Student: How does a nanobody grip a surface where charged and polar helix residues sit beside exposed hydrophobic side chains? That is the problem at this site on a DUF4288 domain-containing protein from Neorhizobium.

The target is: MELVVFGYQIVPGRDEPLAFAASLEECQREALFEREELRRNDPDIDPLGAMAIYRLTLAWPDVNGLLAVLNERTPLLDAIVVDRRLVGLVAD

The starting nanobody is: QLQLVESGGGLVQAGGSMRLSCAASRNFFISAMGWHRQAPGKQRELVAKIQVRYPNYADSVKGRFTISRDNTKNTVYLQMNSLKVEDTAVYYCAARVPGRREWYWGQGTQVTVSS

Tutor: It must cover nonpolar surface while finding partners for the polar groups it shields from water. Every structure and effect on binding here comes from computation, not experiment. Numbering is sequential along each chain, without an antibody scheme. Each mutation is made in, and compared with, the best design so far, our working design.

Student: What does R96Y do in CDR3?

Tutor: It gives a poorer predicted binder. Arg96 lies against the target's Phe33 and forms a salt bridge with its Glu34. The variant cannot be placed reliably, but tyrosine lacks the positive charge, a plausible reason for the drop.

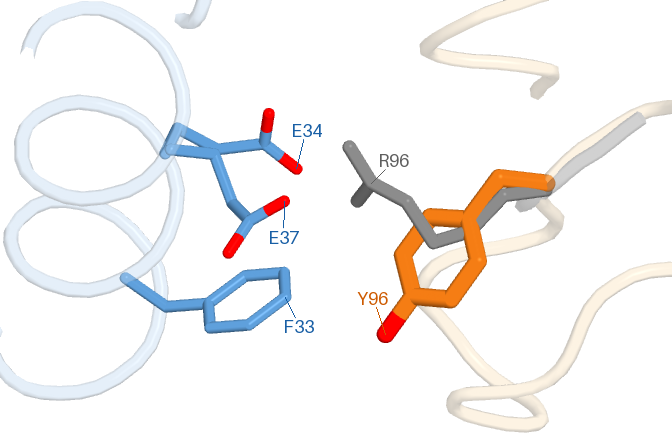
R96Y overlaid on the earlier pose near target Phe33 and Glu34, with the old side chain gray, the new orange and target residues blue. Only one of the repeated predictions is pictured each time, with dashes for its possible hydrogen bonds; the description keeps to bonds found in a majority of the models.

Student: And Q51L, in CDR2?

Tutor: That design ranks lower. Gln51 hydrogen-bonds to the backbone and side chain of target Glu34 and rests on target Leu38. Leucine's contacts are uncertain, but its side chain cannot make those bonds.

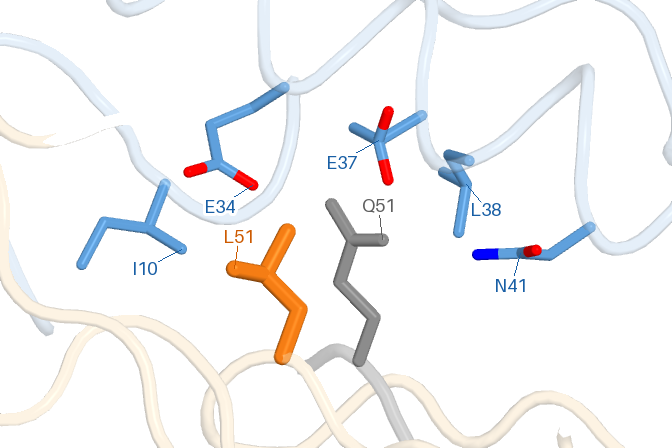
Q51L beside target Glu34 and Leu38.

Student: What about K49N, also in CDR2?

Tutor: It ranks lower. Lys49 hydrogen-bonds to target Asn41, though close to the like charge of target Arg40. Asparagine removes that charge but may be too short for the bond; no dependable binding geometry emerges to check this.

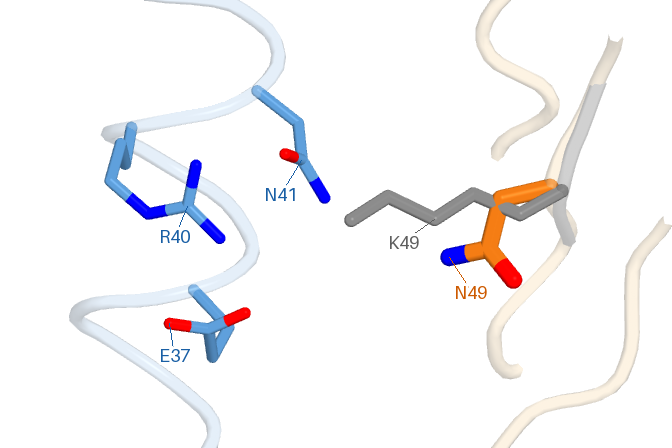
K49N overlaid on the earlier pose near target Arg40 and Asn41.

Student: How does F29I fare in CDR1?

Tutor: It is a better predicted binder and becomes the working design. Phe29 touches the target's loop residues Ile10 and Pro17. Ile29 keeps only Pro17, while binder Ser31 gains a hydrogen bond to target Glu34. Perhaps the smaller side chain lets CDR1 settle toward the helix.

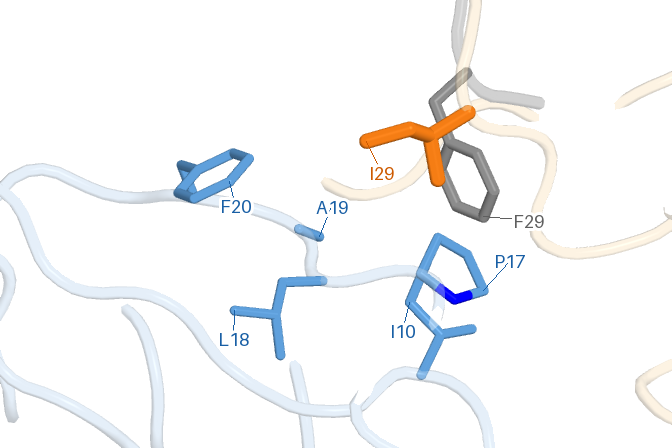
F29I beside target Ile10 and Pro17.

Student: What happens with Y54M in CDR2?

Tutor: The ranking hardly moves, so Tyr54 stays. Its ring covers target Leu38 and Ile45, whereas methionine lies against target Asp42 and bonds through its backbone to target Asn41. The exchange seems roughly even.

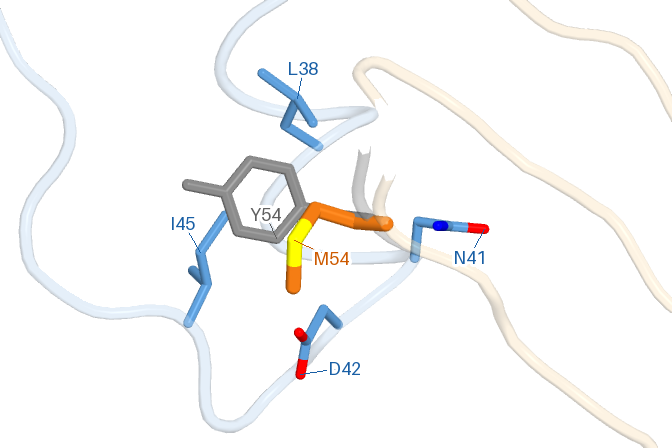
Y54M among target Leu38, Asn41, Asp42 and Ile45.

Student: And Q51I?

Tutor: This is a far poorer predicted binder. Gln51 now touches target Glu37 as well as Leu38, and still bonds to target Glu34. Isoleucine has no amide for that bonding, which may matter, although the variant's placement is unresolved.

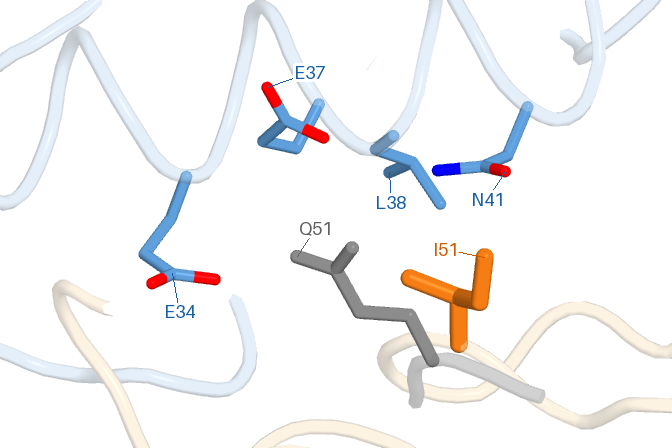
Q51I near target Glu34, Glu37 and Leu38.

Student: What about a larger residue, Q51W?

Tutor: It ranks far lower, with no trustworthy model of the complex. A bulky indole probably cannot reproduce glutamine's hydrogen bonds to target Glu34 in the same space.

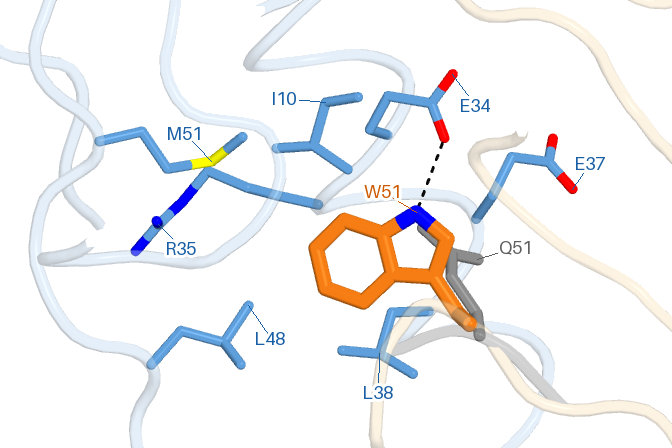
Q51W near target Ile10, Glu34 and Leu38.

Student: And the same residue at another position, Y54W?

Tutor: The design falls far lower in rank, and its contacts are unknown. Since methionine is tolerated here, tryptophan may be too broad and rigid for the place Tyr54 occupies on target Leu38 and Ile45.

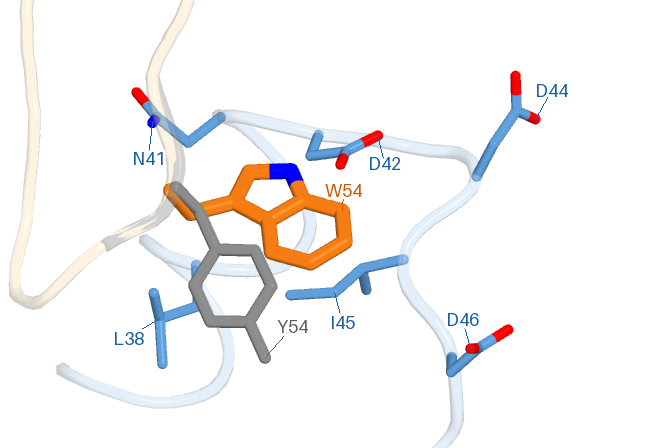
Y54W overlaid on the earlier pose near target Leu38 and Ile45.

Student: What does V52P do to CDR2?

Tutor: It ranks about the same, and Val52 stays. Valine touches target Val11 and Leu38, proline only Val11. New contacts may compensate: binder Ile29 meets target Phe20, binder Gln51 hydrogen-bonds to target Asn41, and binder Arg53 leans on target Arg14.

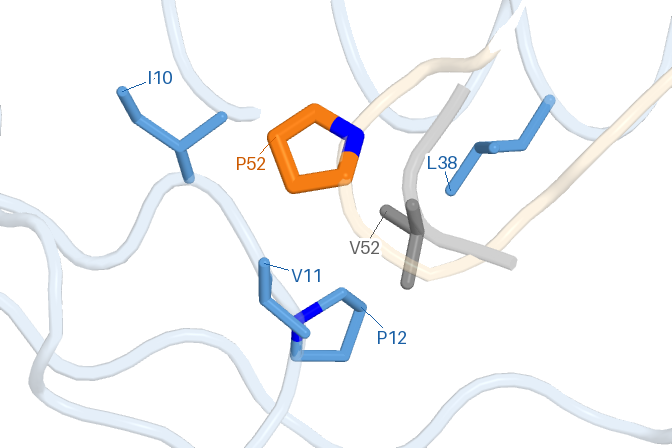
V52P beside target Val11 and Leu38.

Student: How does K49N behave with Ile29 present?

Tutor: Here it makes a far poorer predicted binder. Lys49 only grazes target Asn41 in this working design, and the variant has no reliable placement, so the contacts do not explain so large a drop.

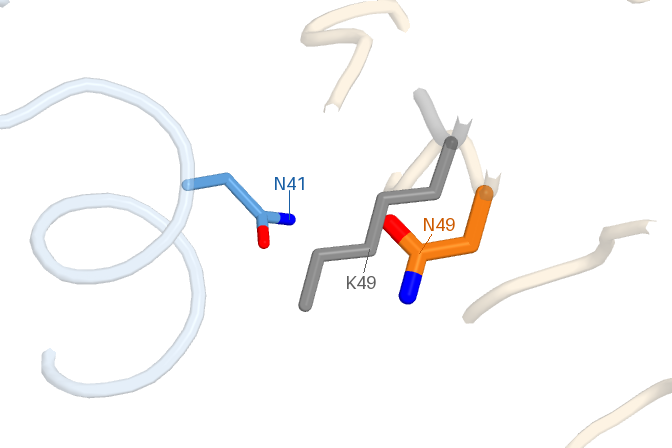
K49N beside target Asn41.

Student: And next door, I50V?

Tutor: That ranks far lower. Ile50 has no persistent contact with the target, and the variant's binding geometry is unclear. Isoleucine might support CDR2 from within the nanobody, but that is conjecture.

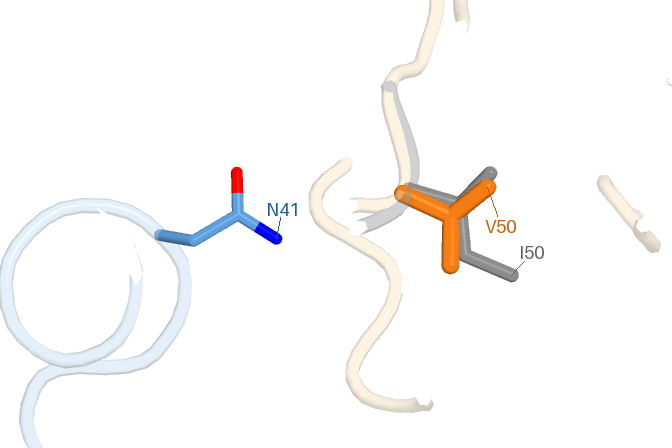
I50V overlaid on the earlier pose near target Asn41.

Student: What about reversing a CDR2 charge with R53E?

Tutor: It ranks higher, so Glu53 joins Ile29 in the working design. Arg53 has no stable partner, and in the starting design it sits near the target's positive Arg14. Glutamate forms a salt bridge with that arginine, apparently turning possible repulsion into attraction.

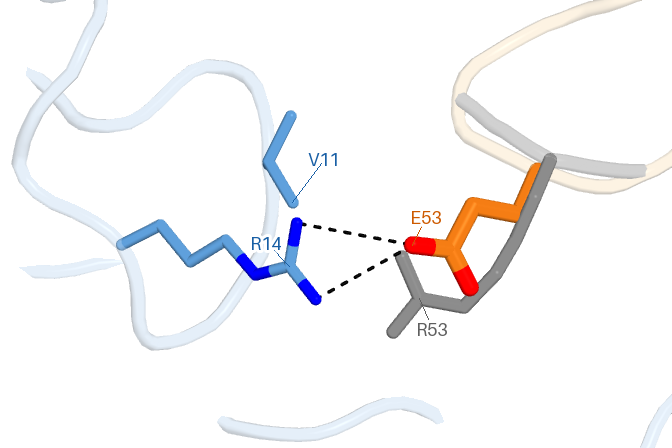
R53E near target Val11 and Arg14.

Student: How does K49H compare?

Tutor: It comes out about level, so Lys49 stays. Histidine loses lysine's bond to target Asn41 but avoids the like charge near target Arg40. Binder Gly99 gains a backbone bond to target Glu34, while binder Asn56 loses its bond to the Asn41 backbone, and binder Arg96 and Arg101 release target Phe33 and Glu30, respectively. The contacts alone do not explain the tie.

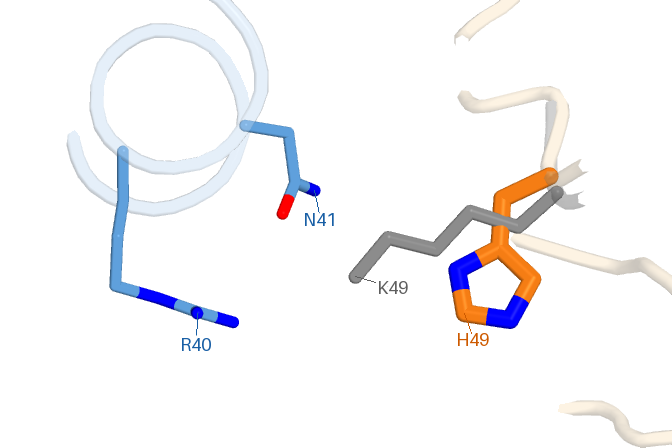
K49H near target Arg40 and Asn41.

Student: What does G99E do in CDR3?

Tutor: The result is a poorer predicted binder. In the working design, the Gly99 backbone hydrogen-bonds to target Glu30. Glu99 scarcely reaches that residue, and binder Pro98 loses contact with target Ile10. Repulsion between the carboxylates may displace the loop.

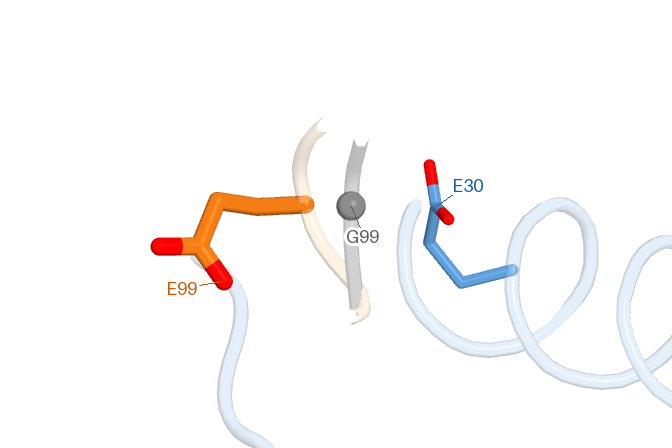
G99E beside target Glu30.

Student: And Q51I, now alongside Glu53?

Tutor: It ranks lower. Isoleucine nestles against target Glu37, Leu38 and Asn41, but glutamine's bonds to target Glu34 vanish. Binder Tyr54 and Gly99 gain backbone bonds to target Asn41 and Glu34, respectively, while binder Lys49 leaves target Arg40 and Asn41, and binder Arg101 loses its salt bridge to target Glu30. Extra packing seems a poor substitute for the amide.

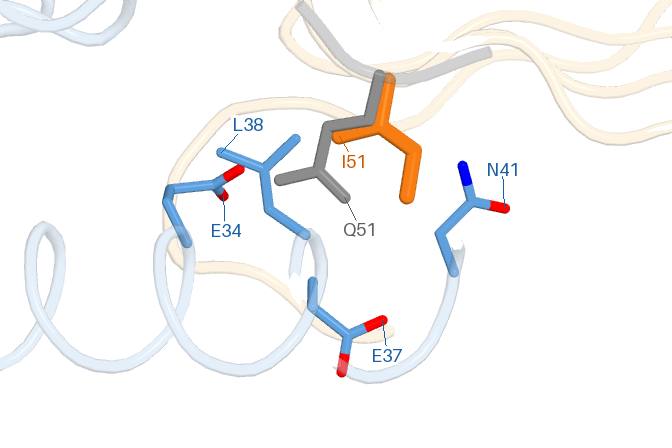
Q51I among target Glu34, Glu37, Leu38 and Asn41.

Student: What about V97P in CDR3?

Tutor: This is a better predicted binder, and Pro97 is carried forward. Val97 makes no lasting target contact, and proline merely brushes target Glu34. The binder's Gly99 backbone gains a bond to Glu34, although binder Arg96 leaves target Phe33 and binder Arg101 loses its bridge to target Glu30. Proline restricts the backbone, so it may favor a loop shape that suits the helix.

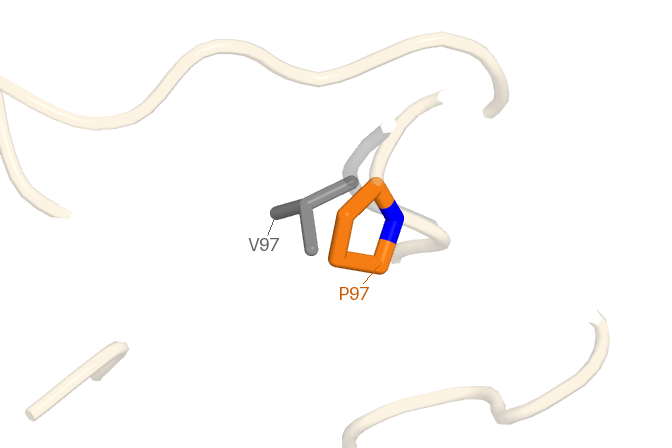
V97P, with no target residue close enough to be drawn.

Student: And R100K, further along that loop?

Tutor: The rank is essentially unchanged, so Arg100 stays. Arginine only skims target Phe33 and Glu34. Lysine forms a salt bridge with target Glu30, and binder Lys49 settles against target Asn41. The new bridge may barely repay the cost of shedding water.

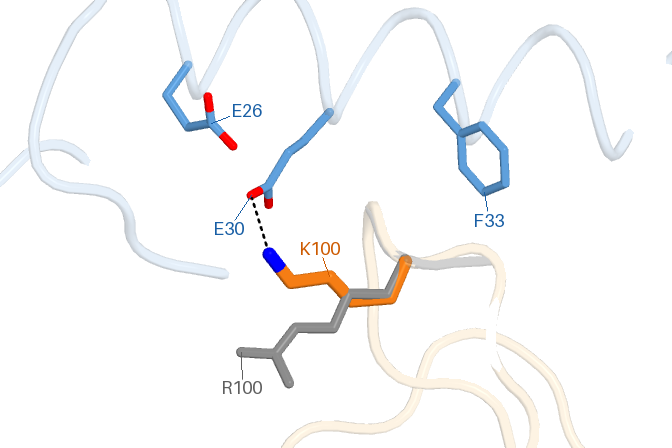
R100K near target Glu26, Glu30 and Phe33.

Student: What does a hydrophobic mutation, K49I, do?

Tutor: It roughly ties and is not kept. Isoleucine gives up the bond to target Asn41, hardly touching it, but removes the charge near target Arg40. Binder Gln51 and Val52 gain packing on target Glu37 and Ile10, respectively, and binder Glu53 regains its bridge to target Arg14, while binder Ile29 leaves target Pro17. These shifts may cancel.

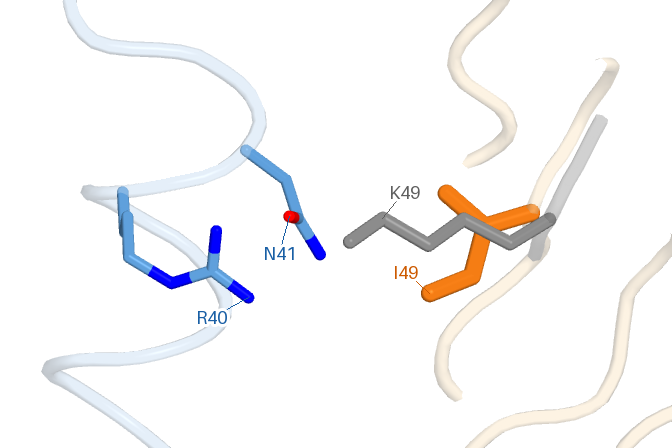
K49I near target Arg40 and Asn41.

Student: And G99H?

Tutor: That design ranks far lower. Histidine lies against target Glu30, replacing glycine's backbone bond to target Glu34. Since glutamate also loses a backbone bond here, the loop may need glycine's small size or flexibility.

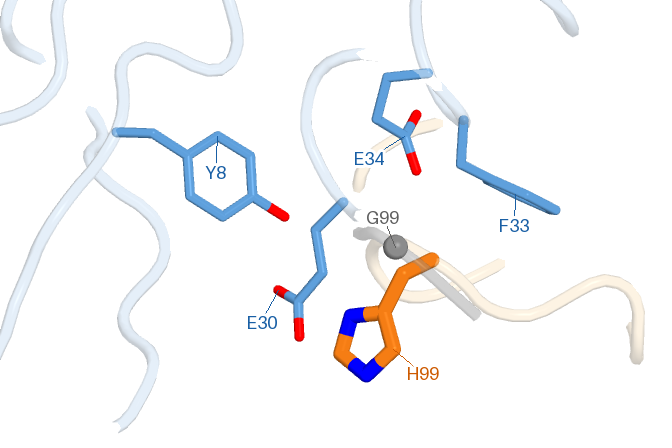
G99H near target Glu30, Phe33 and Glu34.

Student: Where does that leave the working design?

Tutor: With F29I, R53E and V97P, it is the best overall and a far better predicted binder than the start, though its modelled interface is only moderately confident.

Its sequence is: QLQLVESGGGLVQAGGSMRLSCAASRNFIISAMGWHRQAPGKQRELVAKIQVEYPNYADSVKGRFTISRDNTKNTVYLQMNSLKVEDTAVYYCAARPPGRREWYWGQGTQVTVSS

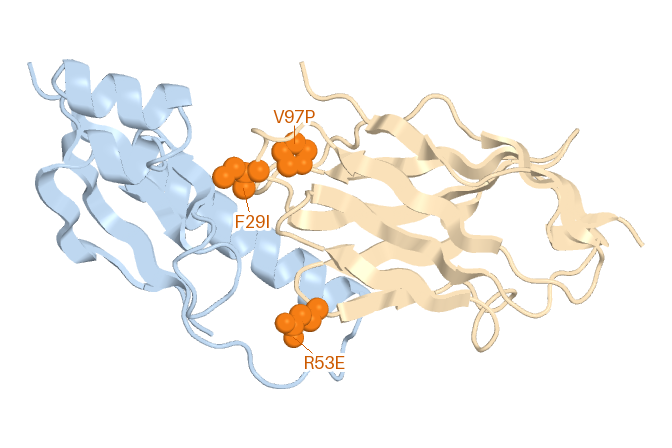
The whole final complex, with the target pale blue, the binder pale orange and the side chains changed by F29I, R53E and V97P as orange spheres.

Student: So what does this target want from a binder?

Tutor: The predictions favor surrounding target Glu34 with polar partners: the binder's Ser31 and Gln51, its positive Arg96 and its Gly99 backbone. Binder Lys49 and Asn56 bond to target Asn41, though position 49 also tolerates histidine or isoleucine.

Around that center they favor nonpolar packing, with binder Ile29 on target Pro17, Val52 on target Val11, Tyr54 on target Leu38 and Ile45, Pro98 on target Ile10 and Ala19, and Arg101 on target Phe33. They prefer proline at binder position 97, possibly for loop shape, and glutamate over arginine at 53, although its salt bridge is absent from the final model.

In the binder, they disfavor hydrophobic replacements for Gln51, tyrosine at 96, tryptophan at 54, asparagine at 49, glutamate or histidine at 99, and even trimming Ile50 to valine.